A binder for this site on a DUF7793 domain-containing protein from Bacteroidota faced a mixed chemical problem: a helical patch rich in leucines lay beside a strand with exposed backbone groups, and charged side chains bordered both. Whether a substitution helped, hurt or left binding unchanged was decided by computation, and all structures were modelled rather than measured.

Target sequence: MSHTIIFPNAKFWVDDEEEVLYCKFKNCKSYRKLEVPRVMEYIDVILEVTNKTPMPFIIDLRNTKGRFEHKAAKLFATHPDLHKIKQFEAFVINNIGMKLLILTYKRLYDPYTPFKIFSSQTAALEYCLKTQIKLYAIN

Starting binder sequence: EDEEEISLDSALDRLVRLIRRFMRRYADDDADFEIEFEVEDGDELVIYLSFKDDNNEVVTFEFYFRLQ

Structure prediction before any mutation:
């Protein structure tokens, strides 16, 4: 049984079998931006549902306007406990503007965490599974 | 001429340098600046750079970034 925590604009859960964190964001109102207090709540929940276990993050941004402020982005990118468990980030998007936003965010705030951009959760999950298989093949 | 990813990398690098210069120039310990990011129309990144001048008045610059 999956452990899922739901906010009005976000849903977080871990896949019991594959140890992958899913983050699904929804922000349809252009005037409402992601702020520091909300990011702190999301980080607490992420640490809880993952039990601070390192794993891939699938971050679904297909239903968001992509609005945030500098301090919120910096906190999400550099929080020490979160940084330790982000093995890599698989972003799921459906428009070029979000691609530009992600590429700017990664260069500006978190140039070190590996990431890739996908157009579907299925493609993102397939990539996560391939990466985990390669880790098992290390000897 | 096949330079699509190199051209994008160069444009993003210039954008990030501009934002970093803004942060260095106007950022003090008491957070006298703001930066906001927004995607418009699914294809445009808008960046709002705000700071307080010597008269404690807010000045805002808007930058628009889009792939052609």
């Amino acid at each position: 049984m999956s452990h899922t925590i739901i906010f009005p604009n976000a849903k977080f859960w871990v896949d019991d079998e594959e140890e992958v964190l899913y983050c699904k964001f929804k922000n349809c109102k252009s005037y409402r931006k992601l702020e520091v207090p909300r990011v702190m709540e999301y980080i607490d929940v992420i640490l809880e549902v993952t039990n601070k276990t390192p794993m891939p993050f699938i971050i679904d941004l297909r239903n968001t306007k992509g609005r945030f402020e500098h301090k919120a982005a910096k906190l999400f990118a550099t929080h020490p406990d979160l940084h330790k468990i982000k093995q890599f980030e698989a972003f799921v998007i459906n428009n070029i503007g979000m691609k530009l936003l992600i590429l700017t965010y990664k260069r500006l705030y978190d140039p070190y965490t590996p990431f890739k951009i996908f157009s579907s959760q299925t493609a993102a999950l397939e990539y996560c599974l391939k990466t985990q298989i390669k880790l098992y093949a290390i000897n | 001429e096949d330079e699509e990813e190199i051209s994008l990398d160069s444009a993003l690098d210039r954008l990030v340098r501009l934002i970093r210069r803004f942060m260095r120039r106007y950022a003090d310990d008491d957070a006298d600046f703001e930066i906001e990011f927004e995607v418009e129309d699914g294809d445009e990144l808008v960046i709002y750079l705000s700071f307080k001048d010597d008269n404690n008045e807010v000045v805002t610059f808007e930058f628009y970034f889009r792939l052609q």

The 68-residue starting binder laid its first helix against the target's leucines and its first strand along the target's strand. Each design was made from, and compared with, the reference, meaning the best binder so far. All substitutions were in the binder.

## Design 1: E38Y/L67F

Loop residue E38 rested against target R67, and the binder's L67, in another loop, against target I96 and L100. Predicted binding was essentially unchanged, and the starting binder remained the reference. Y38 still met target R67, while F67 touched only target L100, suggesting that aromatic rings were tolerated here but added little.

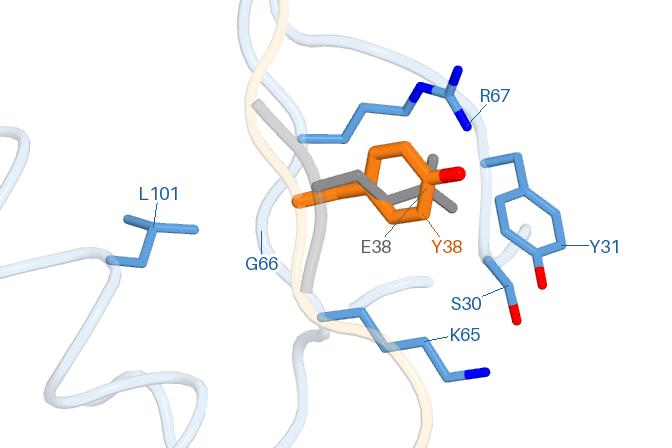
E38Y near target K65, G66 and R67, with the old side chain gray, the new one orange and target residues blue. In every panel, a dashed line is a polar contact in that particular model; the discussion ignores those that don't recur across predictions.

## Design 2: I35T/V39H

Strand residue I35 contacted target H70 through both packing and a backbone hydrogen bond; loop residue V39 touched target G97, M98 and L101. This design scored far below the reference. No reliable complex emerged, so the loss could not be traced to either of the more polar side chains.

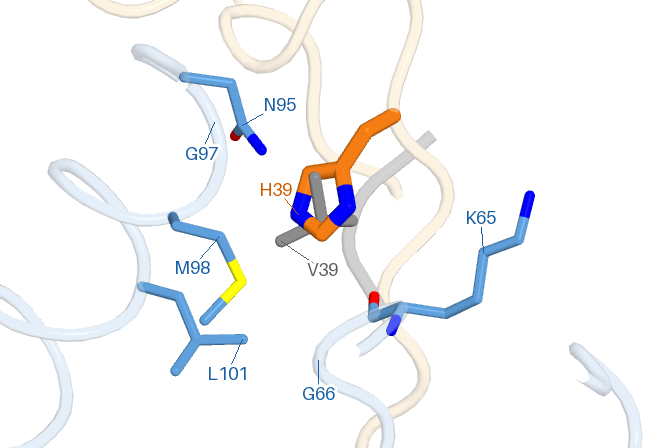
V39H laid onto the earlier pose, near target G97, M98 and L101.

## Design 3: F65R/R66K

In the binder's third strand, F65 lay against target L100, which the binder's R66 only grazed. Predicted affinity fell sharply. Neither new residue held a contact, and binder L67 also left target L100. A charge in place of the aromatic ring probably suited this nonpolar spot poorly.

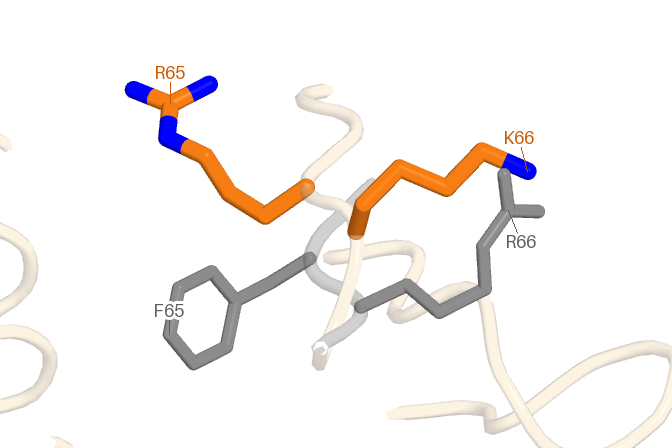
F65R/R66K, with the old binder laid onto the new pose and no target residue close enough to draw.

## Design 4: R20W/F37E

From the first helix, R20 hydrogen-bonded to the backbone of target R107. Strand residue F37 paired its backbone with target F68 and packed against target F68, L108 and Y109. The design was much less likely to bind, by the model, and had no dependable pose. Burying a carboxylate among nonpolar residues may have been costly, although tryptophan also removed the arginine's hydrogen-bonding group.

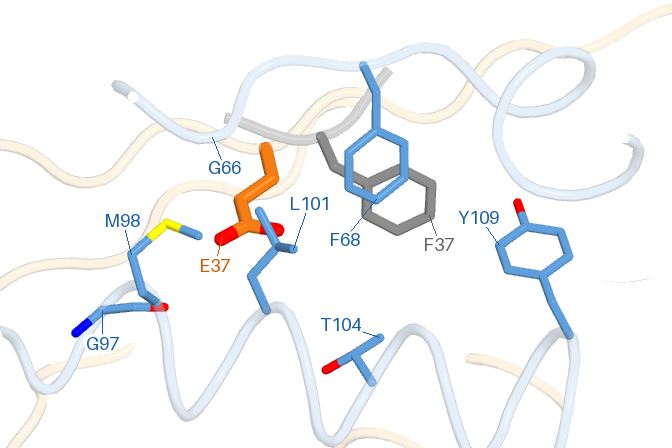
F37E laid onto the earlier pose, near target F68, L101 and Y109.

## Design 5: V16I/F33Q

Helix residue V16 touched target R107 and L108, and strand residue F33 lay against target H70. Predicted binding was far weaker. I16 kept the valine's partners and added target T104, whereas Q33 made no lasting contact, which made loss of the ring the likelier cause.

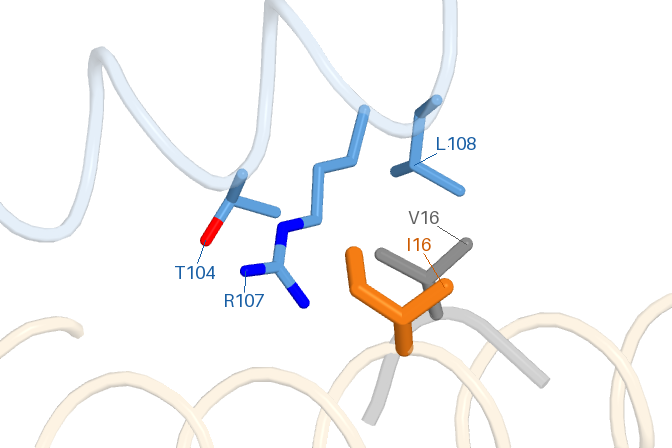
V16I beside target T104, R107 and L108.

## Design 6: V16I/F37R

V16, beside target R107 and L108, was again replaced, now together with F37, which met target F68, L108 and Y109. The design scored far below the reference. Its placement was uncertain, but alongside design 4 it suggested that position 37 tolerated neither sign of charge. V16I was never tested alone.

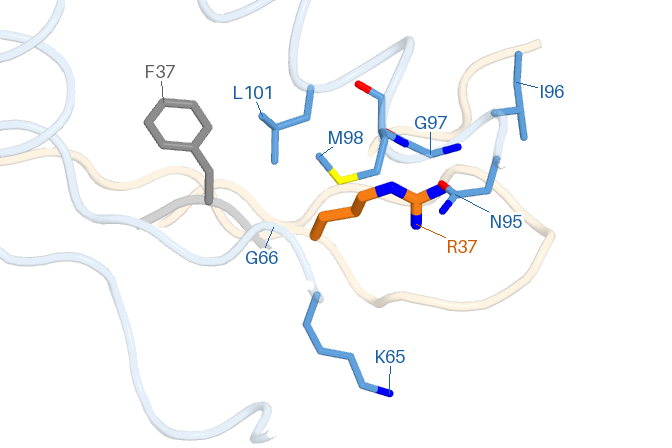
F37R laid onto the earlier pose, near target G66, G97, M98 and L101.

## Design 7: L12M/F65L

Helix residue L12 contacted target L103 and R107, while binder F65 covered target L100. The pair was predicted to destabilize the complex. M12 additionally reached target T104, which binder L45 left, and L65 still touched target L100. These similar contacts offered no clear explanation.

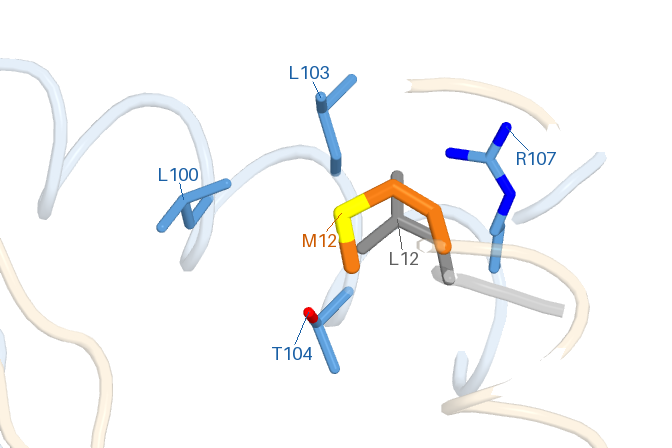
L12M among target L100, L103, T104 and R107.

## Design 8: V16F/E34Y

V16 sat against target R107 and L108, and strand residue E34 lay near the like charge of target E69. Predicted affinity fell. F16 kept both partners and Y34 packed against target R67 and E69, but the binder shifted, breaking the links from its D9 and R20 to target R107. The added bulk may have displaced the helix, outweighing any relief of repulsion.

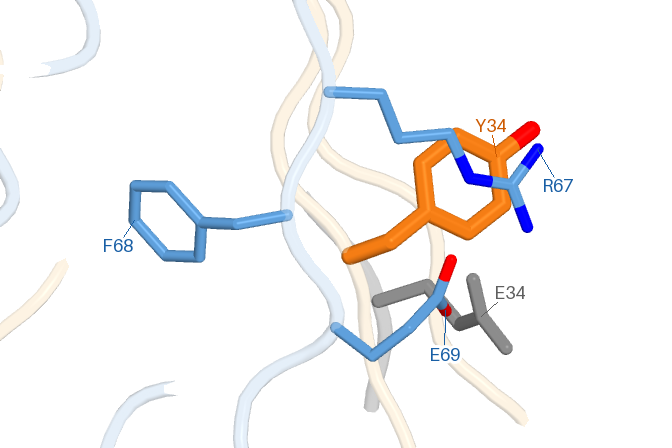
E34Y near target R67, F68 and E69, with the old binder laid onto the new pose.

## Design 9: E34T/D43R

E34 faced the negative charge of target E69, and loop residue D43 brushed target I96, G97 and L100. This design scored above the reference and replaced it. Neither new residue made firm contact, although binder L8 and A11 now reached target L100. Removing repulsion with a small neutral residue was a plausible reason, but D43R might also have contributed.

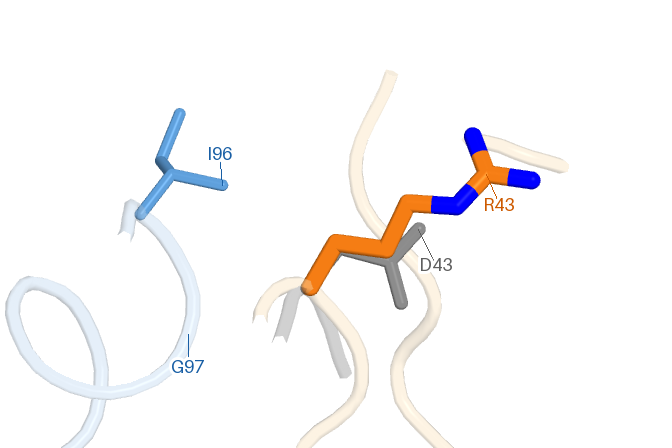
D43R near target I96 and G97.

## Design 10: I35K/Q68H

I35 was packed against and backbone-bonded to target H70, while the binder's terminal Q68 only skimmed target I96. The substitutions were predicted to destabilize the complex severely. K35 retained both interactions, but H68 had no steady partner, and binder R20 and M23 stopped packing against target L108 and H70, respectively. A charge between strand and helix may have loosened the fit.

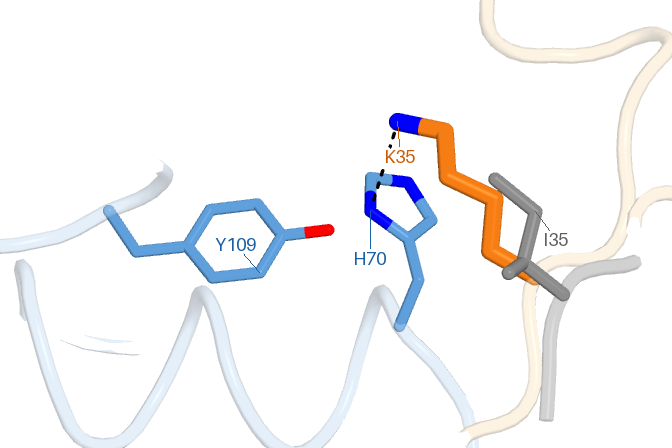
I35K beside target H70 and Y109.

## Design 11: I19Y/I35V

Helix residue I19 touched target L108, and I35 engaged target H70. Predicted binding was much weaker. Y19 hydrogen-bonded to target H70 and Y109, but the strand slid, pairing V35 with target F68, and binder R20 lost its bond to target R107. The new hydrogen bonds apparently did not repay the disturbance.

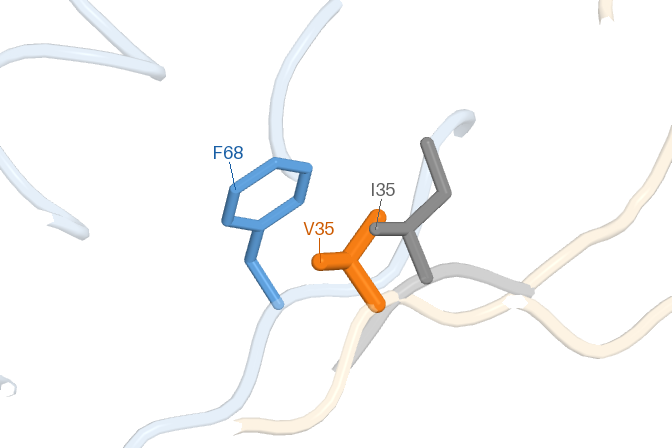
I35V beside target F68, with the old binder laid onto the new pose.

## Design 12: I35R/E36W

I35 met target H70, and its strand neighbor E36 touched target E69 and formed a salt bridge with target K33. Predicted affinity fell steeply. R35 made only glancing contact, W36 leaned on target R67, and binder F37 lost its backbone bond to target F68. A charge at 35 and the missing salt bridge could each have undermined strand pairing.

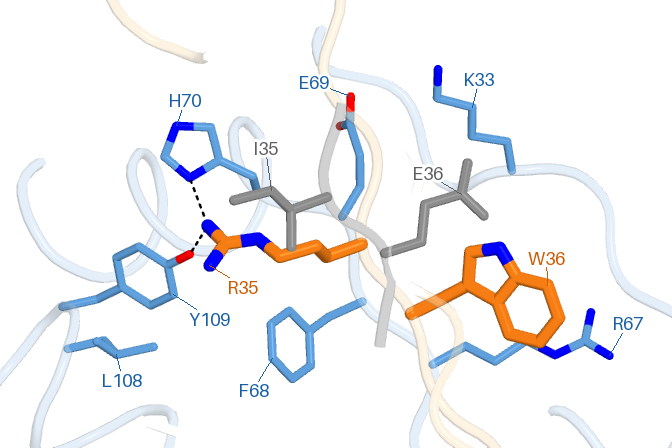
I35R/E36W near target K33, R67, F68, E69 and H70.

## Design 13: D13N/F37I

Helix residue D13 formed a salt bridge with target R107; F37 was backbone-bonded to target F68 and packed against target F68 and L101. The design was more likely to bind, by the model, and became the reference, retaining E34T/D43R. N13 hydrogen-bonded to target R107, while I37 paired with target G66 and touched target G97, L100 and L101. The strand had slid by two residues, placing binder F33 opposite target H70 and I35 opposite target F68. Designs 8 and 11 had shifted similarly without benefit, so isoleucine may have fitted the new position better, though its effect was not isolated.

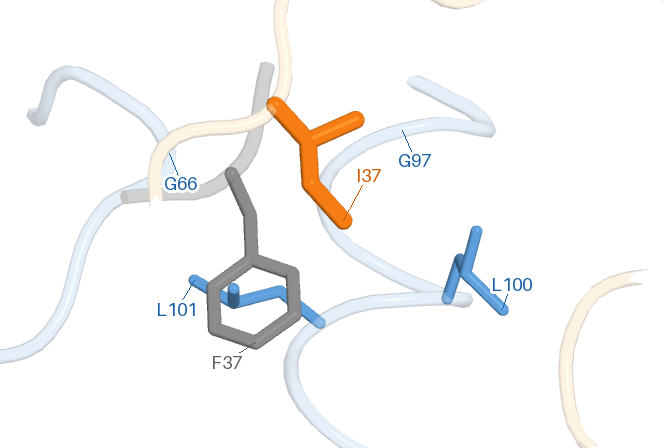
F37I near target G66, G97, L100 and L101, with the old binder laid onto the new pose.

## Design 14: L18T/D32N

Helix residue L18 had no regular target contact. Strand residue D32 formed a salt bridge with target K33 and hydrogen bonds to the backbone of target H70 and K71. This design scored far below the reference. N32 barely reached the target, T18 remained out of contact, and binder I37 lost its backbone bond. The carboxylate probably anchored the strand, although L18T could have disturbed the binder's own fold.

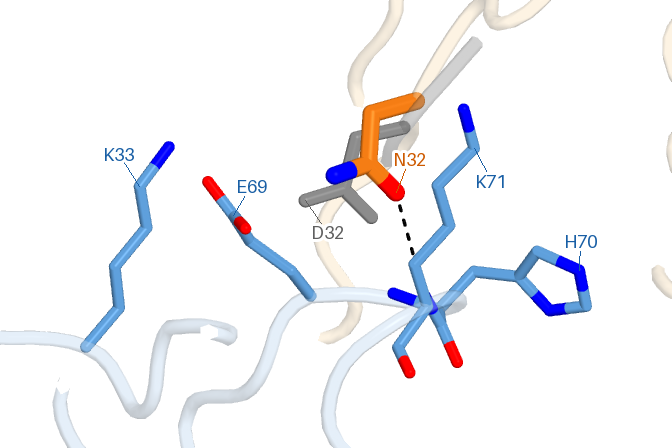
D32N near target K33, E69, H70 and K71.

## Design 15: F33Y/I37M

F33 was packed against and backbone-bonded to target H70, while I37 paired with target G66 and touched target G97, L100 and L101. Predicted binding was weaker. Y33 scarcely met target H70, and the strand returned to its earlier alignment, with M37 opposite target F68. The added hydroxyl or the unbranched methionine may have suited the shifted arrangement poorly.

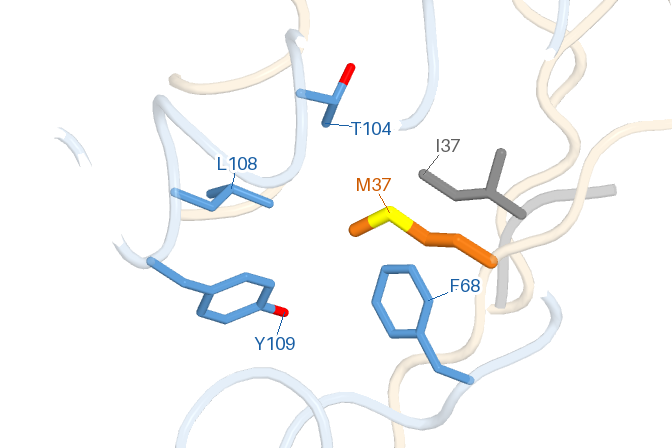
I37M near target F68, T104, L108 and Y109, with the old binder laid onto the new pose.

## Design 16: I35L/V39N

I35 now paired with and packed against target F68, and loop residue V39 touched target I96. Predicted affinity rose, making this the new reference. L35 kept the backbone bond and extended its packing to target L101 and T104, while N39 had no stable contact. Binder F33 gained target F68 and L108, and binder D30 formed a salt bridge with target K71. Leucine probably filled the space between the target's strand and helix better, though V39N was not assessed separately.

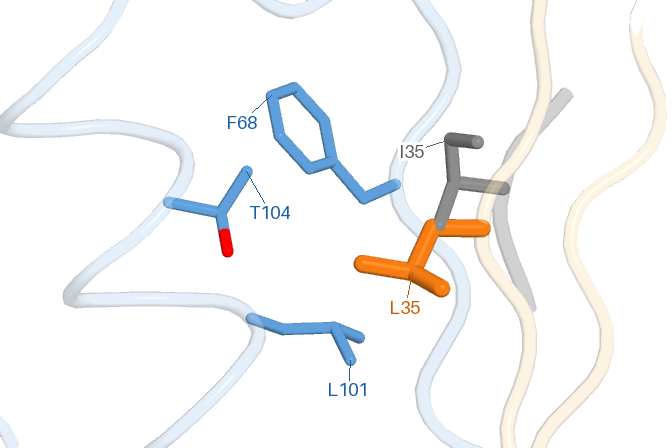
I35L against target F68, L101 and T104.

## What the predictions favored

Design 16 was the best overall. Carrying D13N/E34T/I35L/F37I/V39N/D43R, it scored far above the starting binder and had a confidently modelled interface.

Final binder sequence: EDEEEISLDSALNRLVRLIRRFMRRYADDDADFTLEIENEDGRELVIYLSFKDDNNEVVTFEFYFRLQ

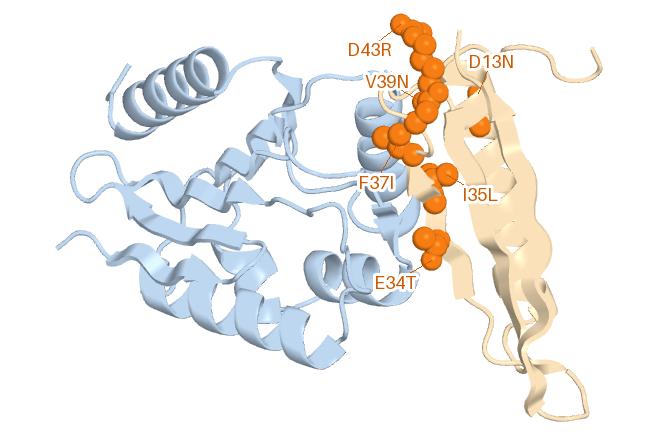
The final complex, with the target pale blue, the binder pale orange and side chains differing from the start as orange spheres.

The predictions favored a binder strand whose F33, L35 and I37 formed backbone hydrogen bonds with target H70, F68 and G66, respectively, and turned nonpolar side chains toward the target's helical patch. Binder L8, A11, L12, L15, V16, I19 and F65 covered the surface running from target I96 through L100 to L108, and binder R20 bonded to the backbone of target R107. At the rim, the model favored acidic residues at binder positions 30, 32 and 36, near the target's basic side chains, and a small neutral residue at 34.

Changes to avoid, all inferred from paired substitutions, were charges at binder positions 35, 37 or 65, more polar replacements for F33, large rings at 16 or 19, and removal of the carboxylate at 32 or 36.